# Designing a minibinder against a Kitasatospora DUF6188 family protein

Target, a DUF6188 family protein from an unclassified Kitasatospora: MHHPTEPTPHSPDLRVMRGVSVSEIVLGTSLRLHIGPHGIEIHSPAVLTTGRQTHPVHAPARTNLDQAAQLLDQVIADIHPHDTGALQIRFANGWHLDVPATTDRPAWTIALAGRHFLTPTPGGTTTSDRRRP

Starting binder: MTRRERREERRLFRRILRRARAIIRQFQRGPLGIPEHERRLLRRGGITIEAIQLEPDPDNPSPDELIVRYDRELARRAR

A model of the two together, with the target as the first chain:
Amino acid sequence: MHHPTEPTPHSPDLRVMRGVSVSEIVLGTSLRLHIGPHGIEIHSPAVLTTGRQTHPVHAPARTNLDQAAQLLDQVIADIHPHDTGALQIRFANGWHLDVPATTDRPAWTIALAGRHFLTPTPGGTTTSDRRRP
Amino acid sequence: MTRRERREERRLFRRILRRARAIIRQFQRGPLGIPEHERRLLRRGGITIEAIQLEPDPDNPSPDELIVRYDRELARRAR
Repeated sequence: MHHPTEPTPHSPDLRVMRGVSVSEIVLGTSLRLHIGPHGIEIHSPAVLTTGRQTHPVHAPARTNLDQAAQLLDQVIADIHPHDTGALQIRFANGWHLDVPATTDRPAWTIALAGRHFLTPTPGGTTTSDRRRP
Repeated sequence: MTRRERREERRLFRRILRRARAIIRQFQRGPLGIPEHERRLLRRGGITIEAIQLEPDPDNPSPDELIVRYDRELARRAR
């Protein structure tokens, strides 16, 4: 078995977001997606792919935020943090949002149901952290 | 839920989303802020605009940029 999932018994299970819709979008210094009780915050430029079109999306630069708004009520099919530190969010309608890795600050963060907080690290390692209530 | 009810909900959602996107496109095009009543409409539909996210145009600051700075200060104090 060459699965890179060396058991990290504290890695949060992102599968809990599958089938959950985007209930709220916050546009500010970052793009935040609320997915039921969970959240994904995107700090860096991302790319939204809607069918055959791609749209760069970046909240601080006000880039294509109207395209990002179309994610409202869309259902999560999968969320995949890559070893590089990148993130891909796939939606049930076939769209996907891709956040390239960065080296200077985390490109994204995920907060699961108030207990777990994931960030990329330099070199692409995703870490988890337990947040005190 | 009937097929008719589902069609009506989809039509309503598309109408709401179209309005929200139009408001956001205005927000994207420059220094204009979003009036509170439009921000409230967006919030009711699930879209929140944070008042402090904008970078001003240093070559052509507008009165709305000054209003946004004031709103930002008020939001900071209220939170």

All structures and binding effects here are computed predictions, not experimental measurements.

## Step 1

Q: What do F27L and P31V do to the starting binder?

A: Predicted binding is weaker, so neither is kept. Binder Phe27, in the first helix, rests against target Arg62 and Leu65. The smaller leucine reaches only Arg62, which may explain the loss, though the pose also shifts. Binder loop residue 31 only grazes that arginine, before and after.

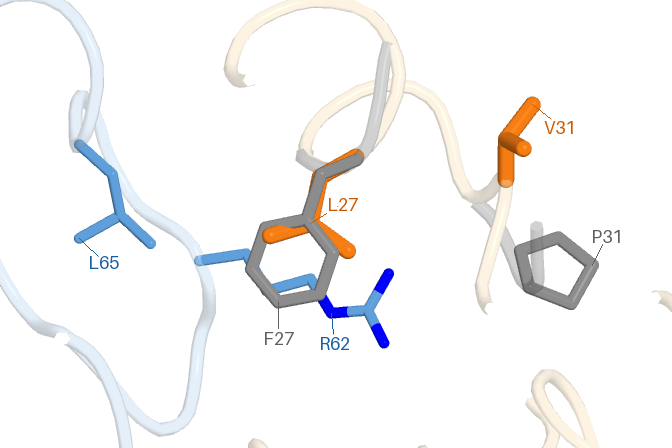
F27L and P31V near target Arg62 and Leu65, with old side chains gray, new ones orange and target residues blue. These views use one predicted model apiece and draw its polar contacts as dashes; the text counts only contacts that most of the models share.

## Step 2

Q: How do L17F and R25I, both in the first helix, fare?

A: The predicted effect is negative, and the starting design stays. Binder residue 17 extends its contact from target Ala69 to Gln70 and Leu72, but binder Ile25 cannot keep arginine's salt bridge to target Asp66. The lost charge pair may outweigh the added packing.

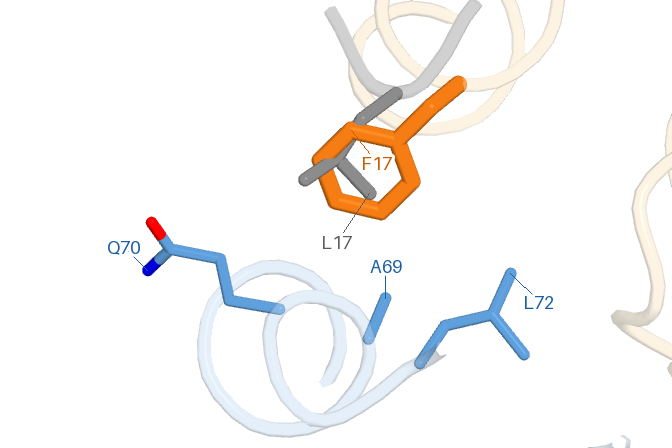
L17F with target Ala69, Gln70 and Leu72.

## Step 3

Q: What about P35T in a loop and A51P in the first strand?

A: Predicted binding is much stronger, making this the best design so far, and both substitutions carry forward. Neither position holds a target contact before or after. The pose shifts, bringing binder Pro31 against target Arg62. Proline restricts the backbone, so a change in shape is plausible, but the contacts do not explain the gain.

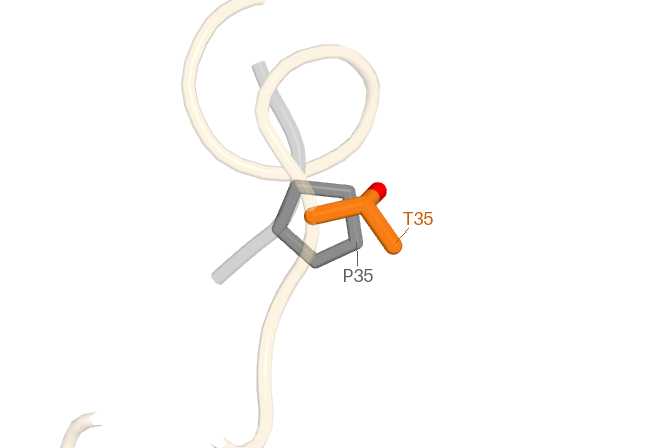
P35T, with no target residue near enough to draw.

## Step 4

Q: What follows from F13Y and R25L in the first helix?

A: The variant is predicted to bind much more weakly and is dropped. Binder Tyr13 trades packing against target Leu72 and Asp73 for a hydrogen bond to Asp73. Binder Leu25 loses the salt bridge to target Asp66, and binder Arg21 loses hydrogen bonds. Either substitution could be responsible.

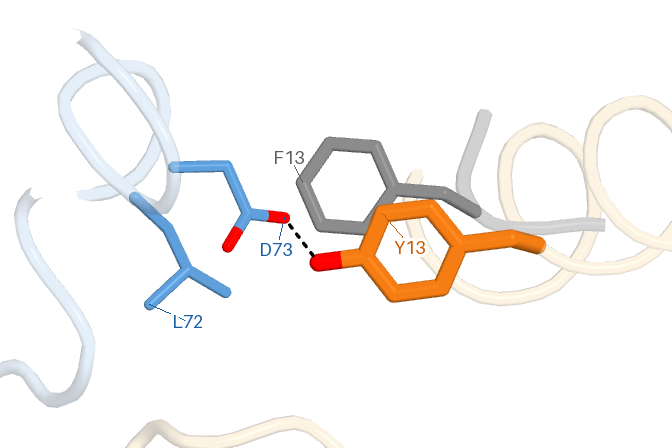
F13Y with target Leu72 and Asp73.

## Step 5

Q: How does the binder respond to L17R and P31A?

A: The predicted effect is strongly negative, so neither stays. Binder Arg17 leaves target Ala69 and Gln70 for Leu72 and a salt bridge with Asp73. Binder Ala31 replaces packing on target Arg62 with a backbone hydrogen bond. These gains may not repay binder Arg21's reduced contact with target Asp66.

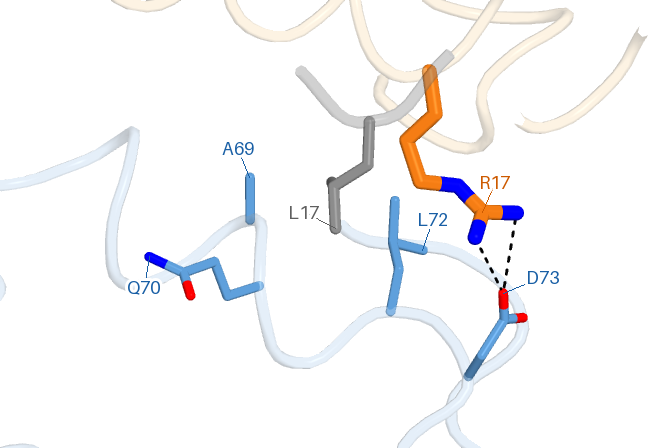
L17R with target Ala69, Gln70, Leu72 and Asp73.

## Step 6

Q: What if P31E accompanies I47L in the first strand?

A: The pair is far inferior by the score and is discarded. Binder Leu47 keeps target Leu72 and adds Ile25 and Ala69, while binder Glu31 loses touch with target Arg62. Removing a rigid proline may cost more than the extra hydrophobic contact returns.

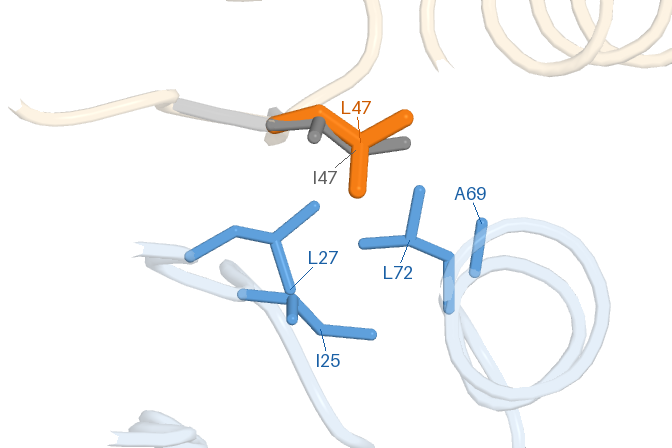
I47L with target Ile25, Leu27, Ala69 and Leu72.

## Step 7

Q: What comes of R25K and Q28N in the first helix?

A: Predicted binding is much weaker, and both are rejected. Binder Lys25 keeps the charge but not the salt bridge to target Asp66. Binder Gln28 lies against target Arg62, Asn64 and Leu65 and hydrogen-bonds to the backbone of Leu65 and Asp66. Asparagine, probably too short for this network, makes just a hydrogen bond to Asp66.

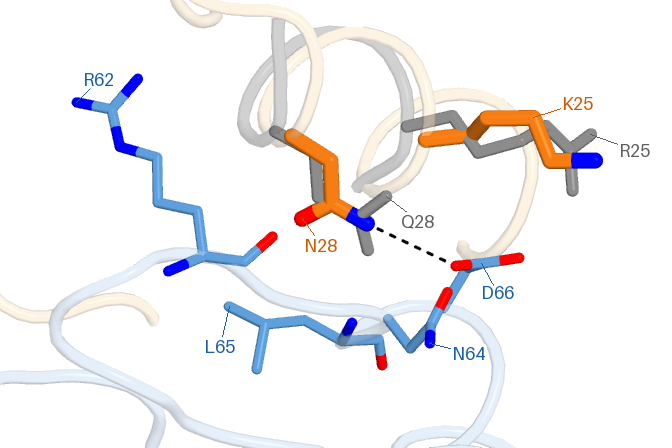
Q28N and R25K with target Arg62, Asn64, Leu65 and Asp66.

## Step 8

Q: How do G46N and I47V, where a loop enters the first strand, perform?

A: They are far inferior by the score and are not kept. Binder Asn46 adds contacts with target Ser23 and Glu24, and binder Val47 adds target Leu27. However, the pose shifts, separating binder Phe27 from target Leu65 and binder Pro31 from target Arg62, which may matter more.

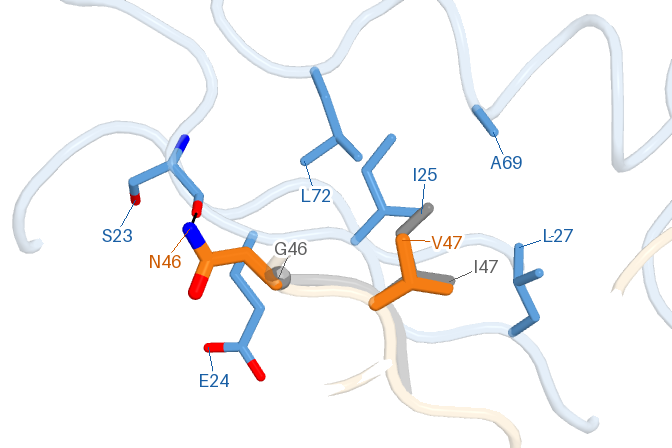
G46N and I47V with target Ser23, Glu24, Ile25, Leu27, Ala69 and Leu72.

## Step 9

Q: What happens with two acidic substitutions, P31E and T48D?

A: The design is predicted to bind far more weakly and is set aside. Binder Glu31 again loses target Arg62. In the first strand, binder Asp48 keeps the backbone pairing with target Ile25 and Leu27 but loses threonine's hydrogen bond to target Glu24. An acid may be unwelcome near that glutamate, though P31E could account for the result.

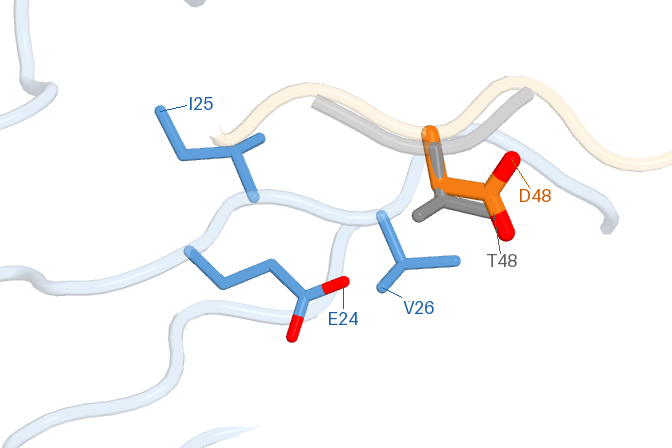
T48D with target Glu24, Ile25 and Val26.

## Step 10

Q: Where do Q28H and the first-strand substitution E50D lead?

A: The predicted effect is large and negative, so both are dropped. Binder His28 replaces glutamine's network with a hydrogen bond to the backbone of target Arg62. Binder Asp50, shorter than glutamate, loses target Val26 and the salt bridge to target Arg32. New hydrogen bonds elsewhere apparently do not compensate.

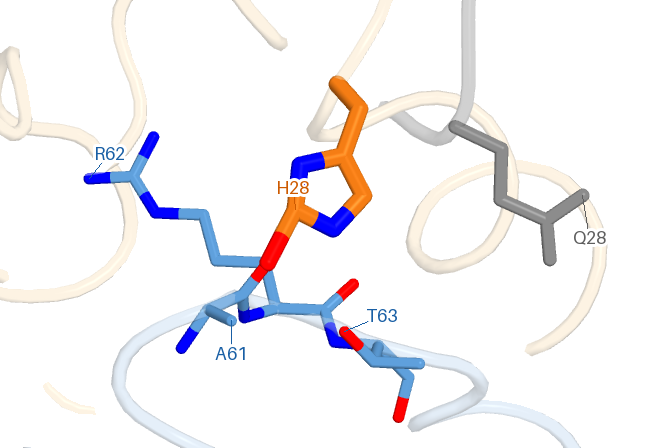
Q28H with target Ala61, Arg62 and Thr63, the old binder laid onto the new pose.

## Step 11

Q: What do I49L and E50Y do in the first strand?

A: Predicted binding is weaker, and neither carries forward. Binder Leu49 touches target Leu27 as isoleucine does. Binder Tyr50 keeps target Val26 but loses Gly28 and the salt bridge to Arg32, so the missing charge is a plausible cause.

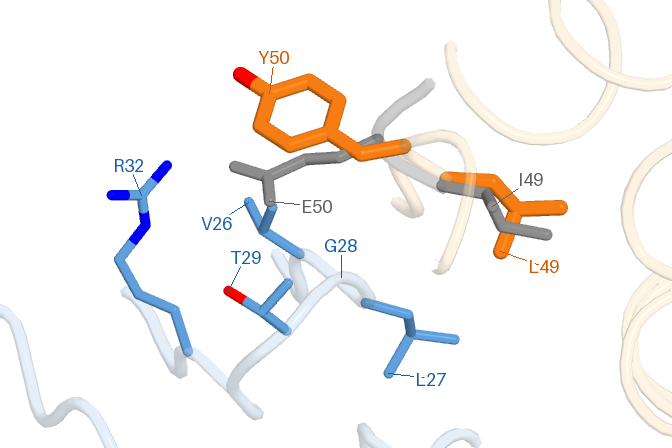
E50Y and I49L with target Val26, Leu27, Gly28, Thr29 and Arg32.

## Step 12

Q: How about G30E in the loop, together with T48I?

A: Predicted binding is about unchanged, and the best design so far stands. Binder residue 30 loses a marginal contact with target Arg62. Binder Ile48 keeps the backbone pairing and packs against target Glu24 instead of hydrogen-bonding to it, suggesting that this bond is dispensable.

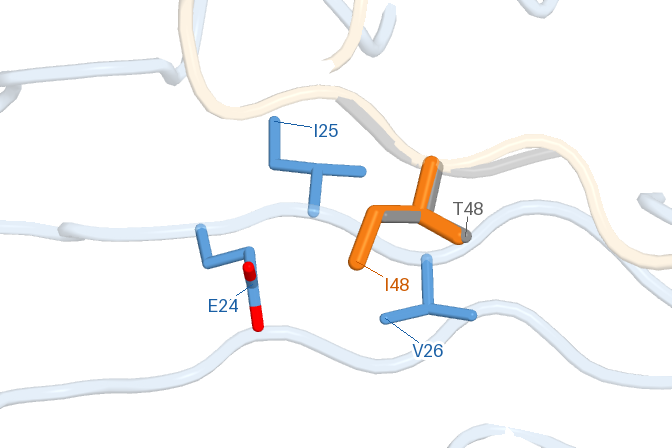
T48I with target Glu24, Ile25 and Val26.

## Step 13

Q: What is the effect of R25E with P31T?

A: Predicted binding is far weaker, so the pair is discarded. Binder Glu25 puts a negative charge beside target Asp66, probably turning attraction into repulsion. Binder Arg21 also loses some contact with that aspartate, and binder Thr31 lacks proline's packing against target Arg62.

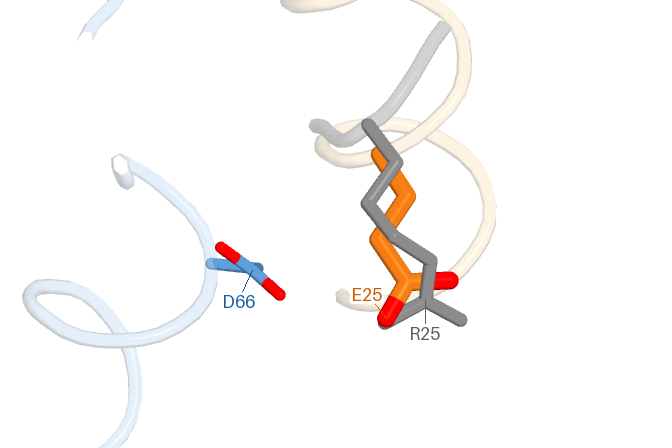
R25E with target Asp66.

## Step 14

Q: How do F27Y and Q28V compare with the best design so far?

A: They are far inferior by the score and are left behind. Binder Tyr27 preserves phenylalanine's contacts with target Arg62 and Leu65. Binder Val28 touches only target Arg62, and its nonpolar side chain cannot hydrogen-bond to the target backbone, making it the likelier cause.

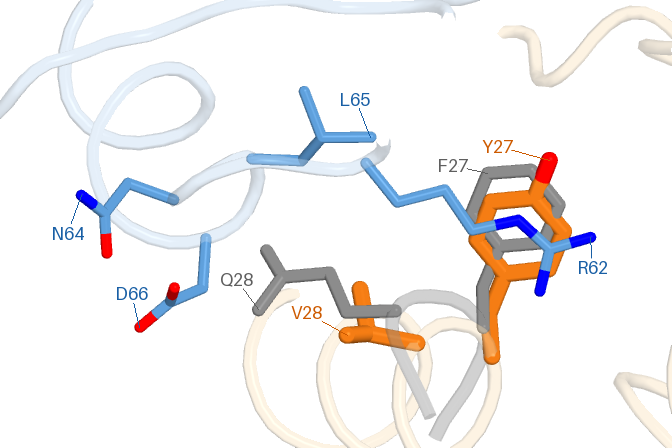
Q28V and F27Y with target Arg62, Asn64, Leu65 and Asp66.

## Step 15

Q: What results from R15E in the first helix and G33T in the following loop?

A: The predicted effect is strongly negative, and neither is retained. Neither position steadily touches the target in either design. Packing is lost between binder Arg21 and target Asp66, and between binder Pro31 and target Arg62, but the contacts do not show why.

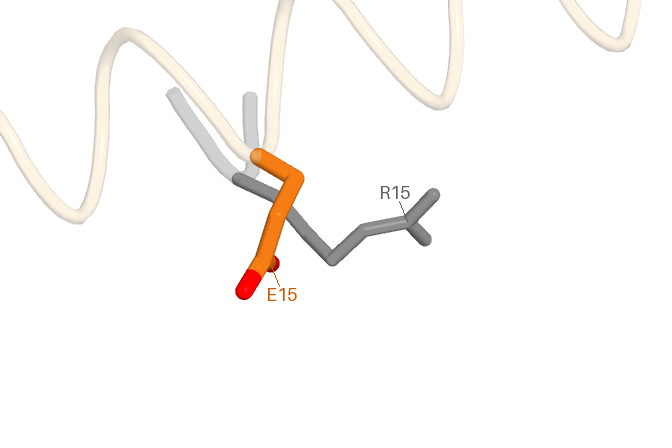
R15E, with no target residue close enough to show.

## Step 16

Q: What if P31D is paired with D64E in the second strand?

A: The variant is predicted to bind much more weakly and is rejected. Binder Pro31 packs against target Arg62, and binder Asp64 forms a salt bridge with it. Both replacements lose their contact despite being acidic, suggesting that charge needs suitable geometry to help.

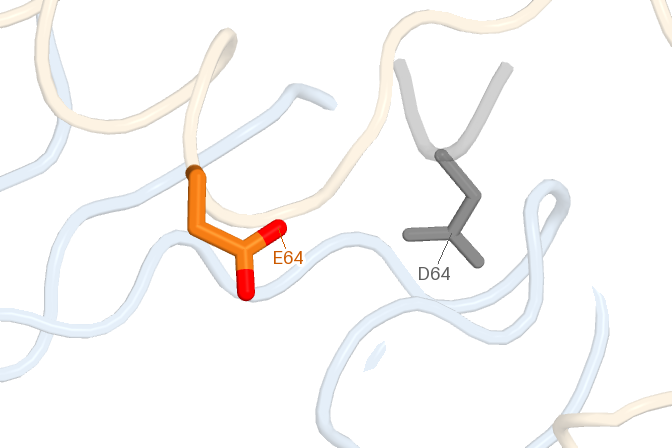
D64E, with the old binder laid onto the new pose and no target residue near enough to draw.

## Step 17

Q: How do R15A in the first helix and L74T in the third fare?

A: The design is predicted to bind more tightly, and both are kept. Neither position has a lasting target contact before or after, but the pose shifts. Binder Gly46 and Thr48 give up their backbone bonds to target Ile25, and the binder's second strand now pairs with that target strand. Binder Pro63 bonds to target Arg62 as binder Pro31 leaves it, and binder Ile24 gains target Leu27. This rearrangement may explain the gain, though neither substitution can be credited alone.

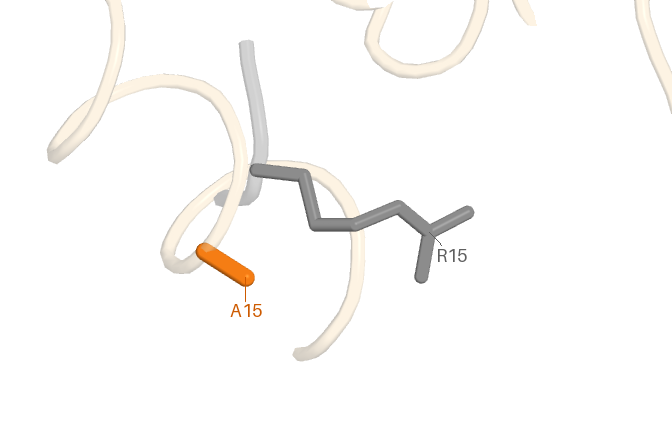
R15A, with no target residue within drawing range.

## The resulting design

The best design overall carries R15A, P35T, A51P and L74T, and is predicted to bind far more tightly than the start.

Final binder: MTRRERREERRLFRAILRRARAIIRQFQRGPLGITEHERRLLRRGGITIEPIQLEPDPDNPSPDELIVRYDRETARRAR

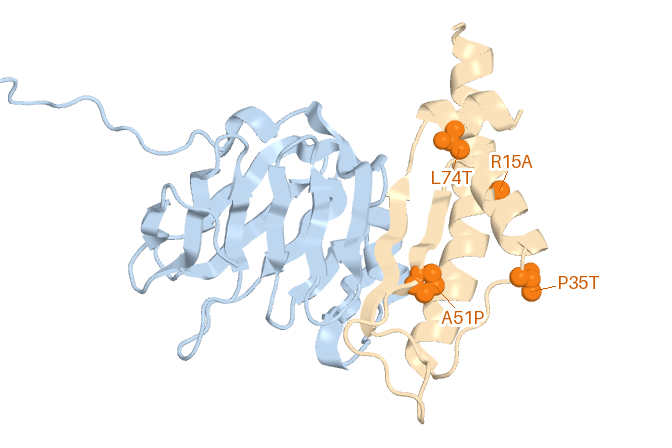
The final complex, with the target pale blue, the binder pale orange and side chains that differ from the start as orange spheres.

## What this target wants from a binder

The predictions favor a binder helix with Arg21 and Arg25 forming salt bridges to target Asp66, and a glutamine at binder position 28 reaching the backbone of target Leu65 and Asp66. Hydrophobic side chains surround these polar contacts: binder Phe13 and Ile47 cover target Leu72, while binder Ile24 and Phe27 cover target Leu65.

They also favor a strand paired with target Ser23, Ile25 and Leu27, supplied in the final model by the backbone of binder Tyr70, Val68 and Leu66. Complementary charges flank it, with binder Glu65, Arg69 and Arg72 meeting target Arg32, Glu24 and Asp73, respectively.

The predictions argue against replacing binder Arg25, Gln28 or Pro31, although every such substitution comes with a second one, and Pro31 no longer packs against the target in the final pose. Avoid adding contacts at the expense of those around target Asp66. Both predicted gains come from positions without steady target contacts, which favors preserving the helix's binding face while varying the scaffold behind it.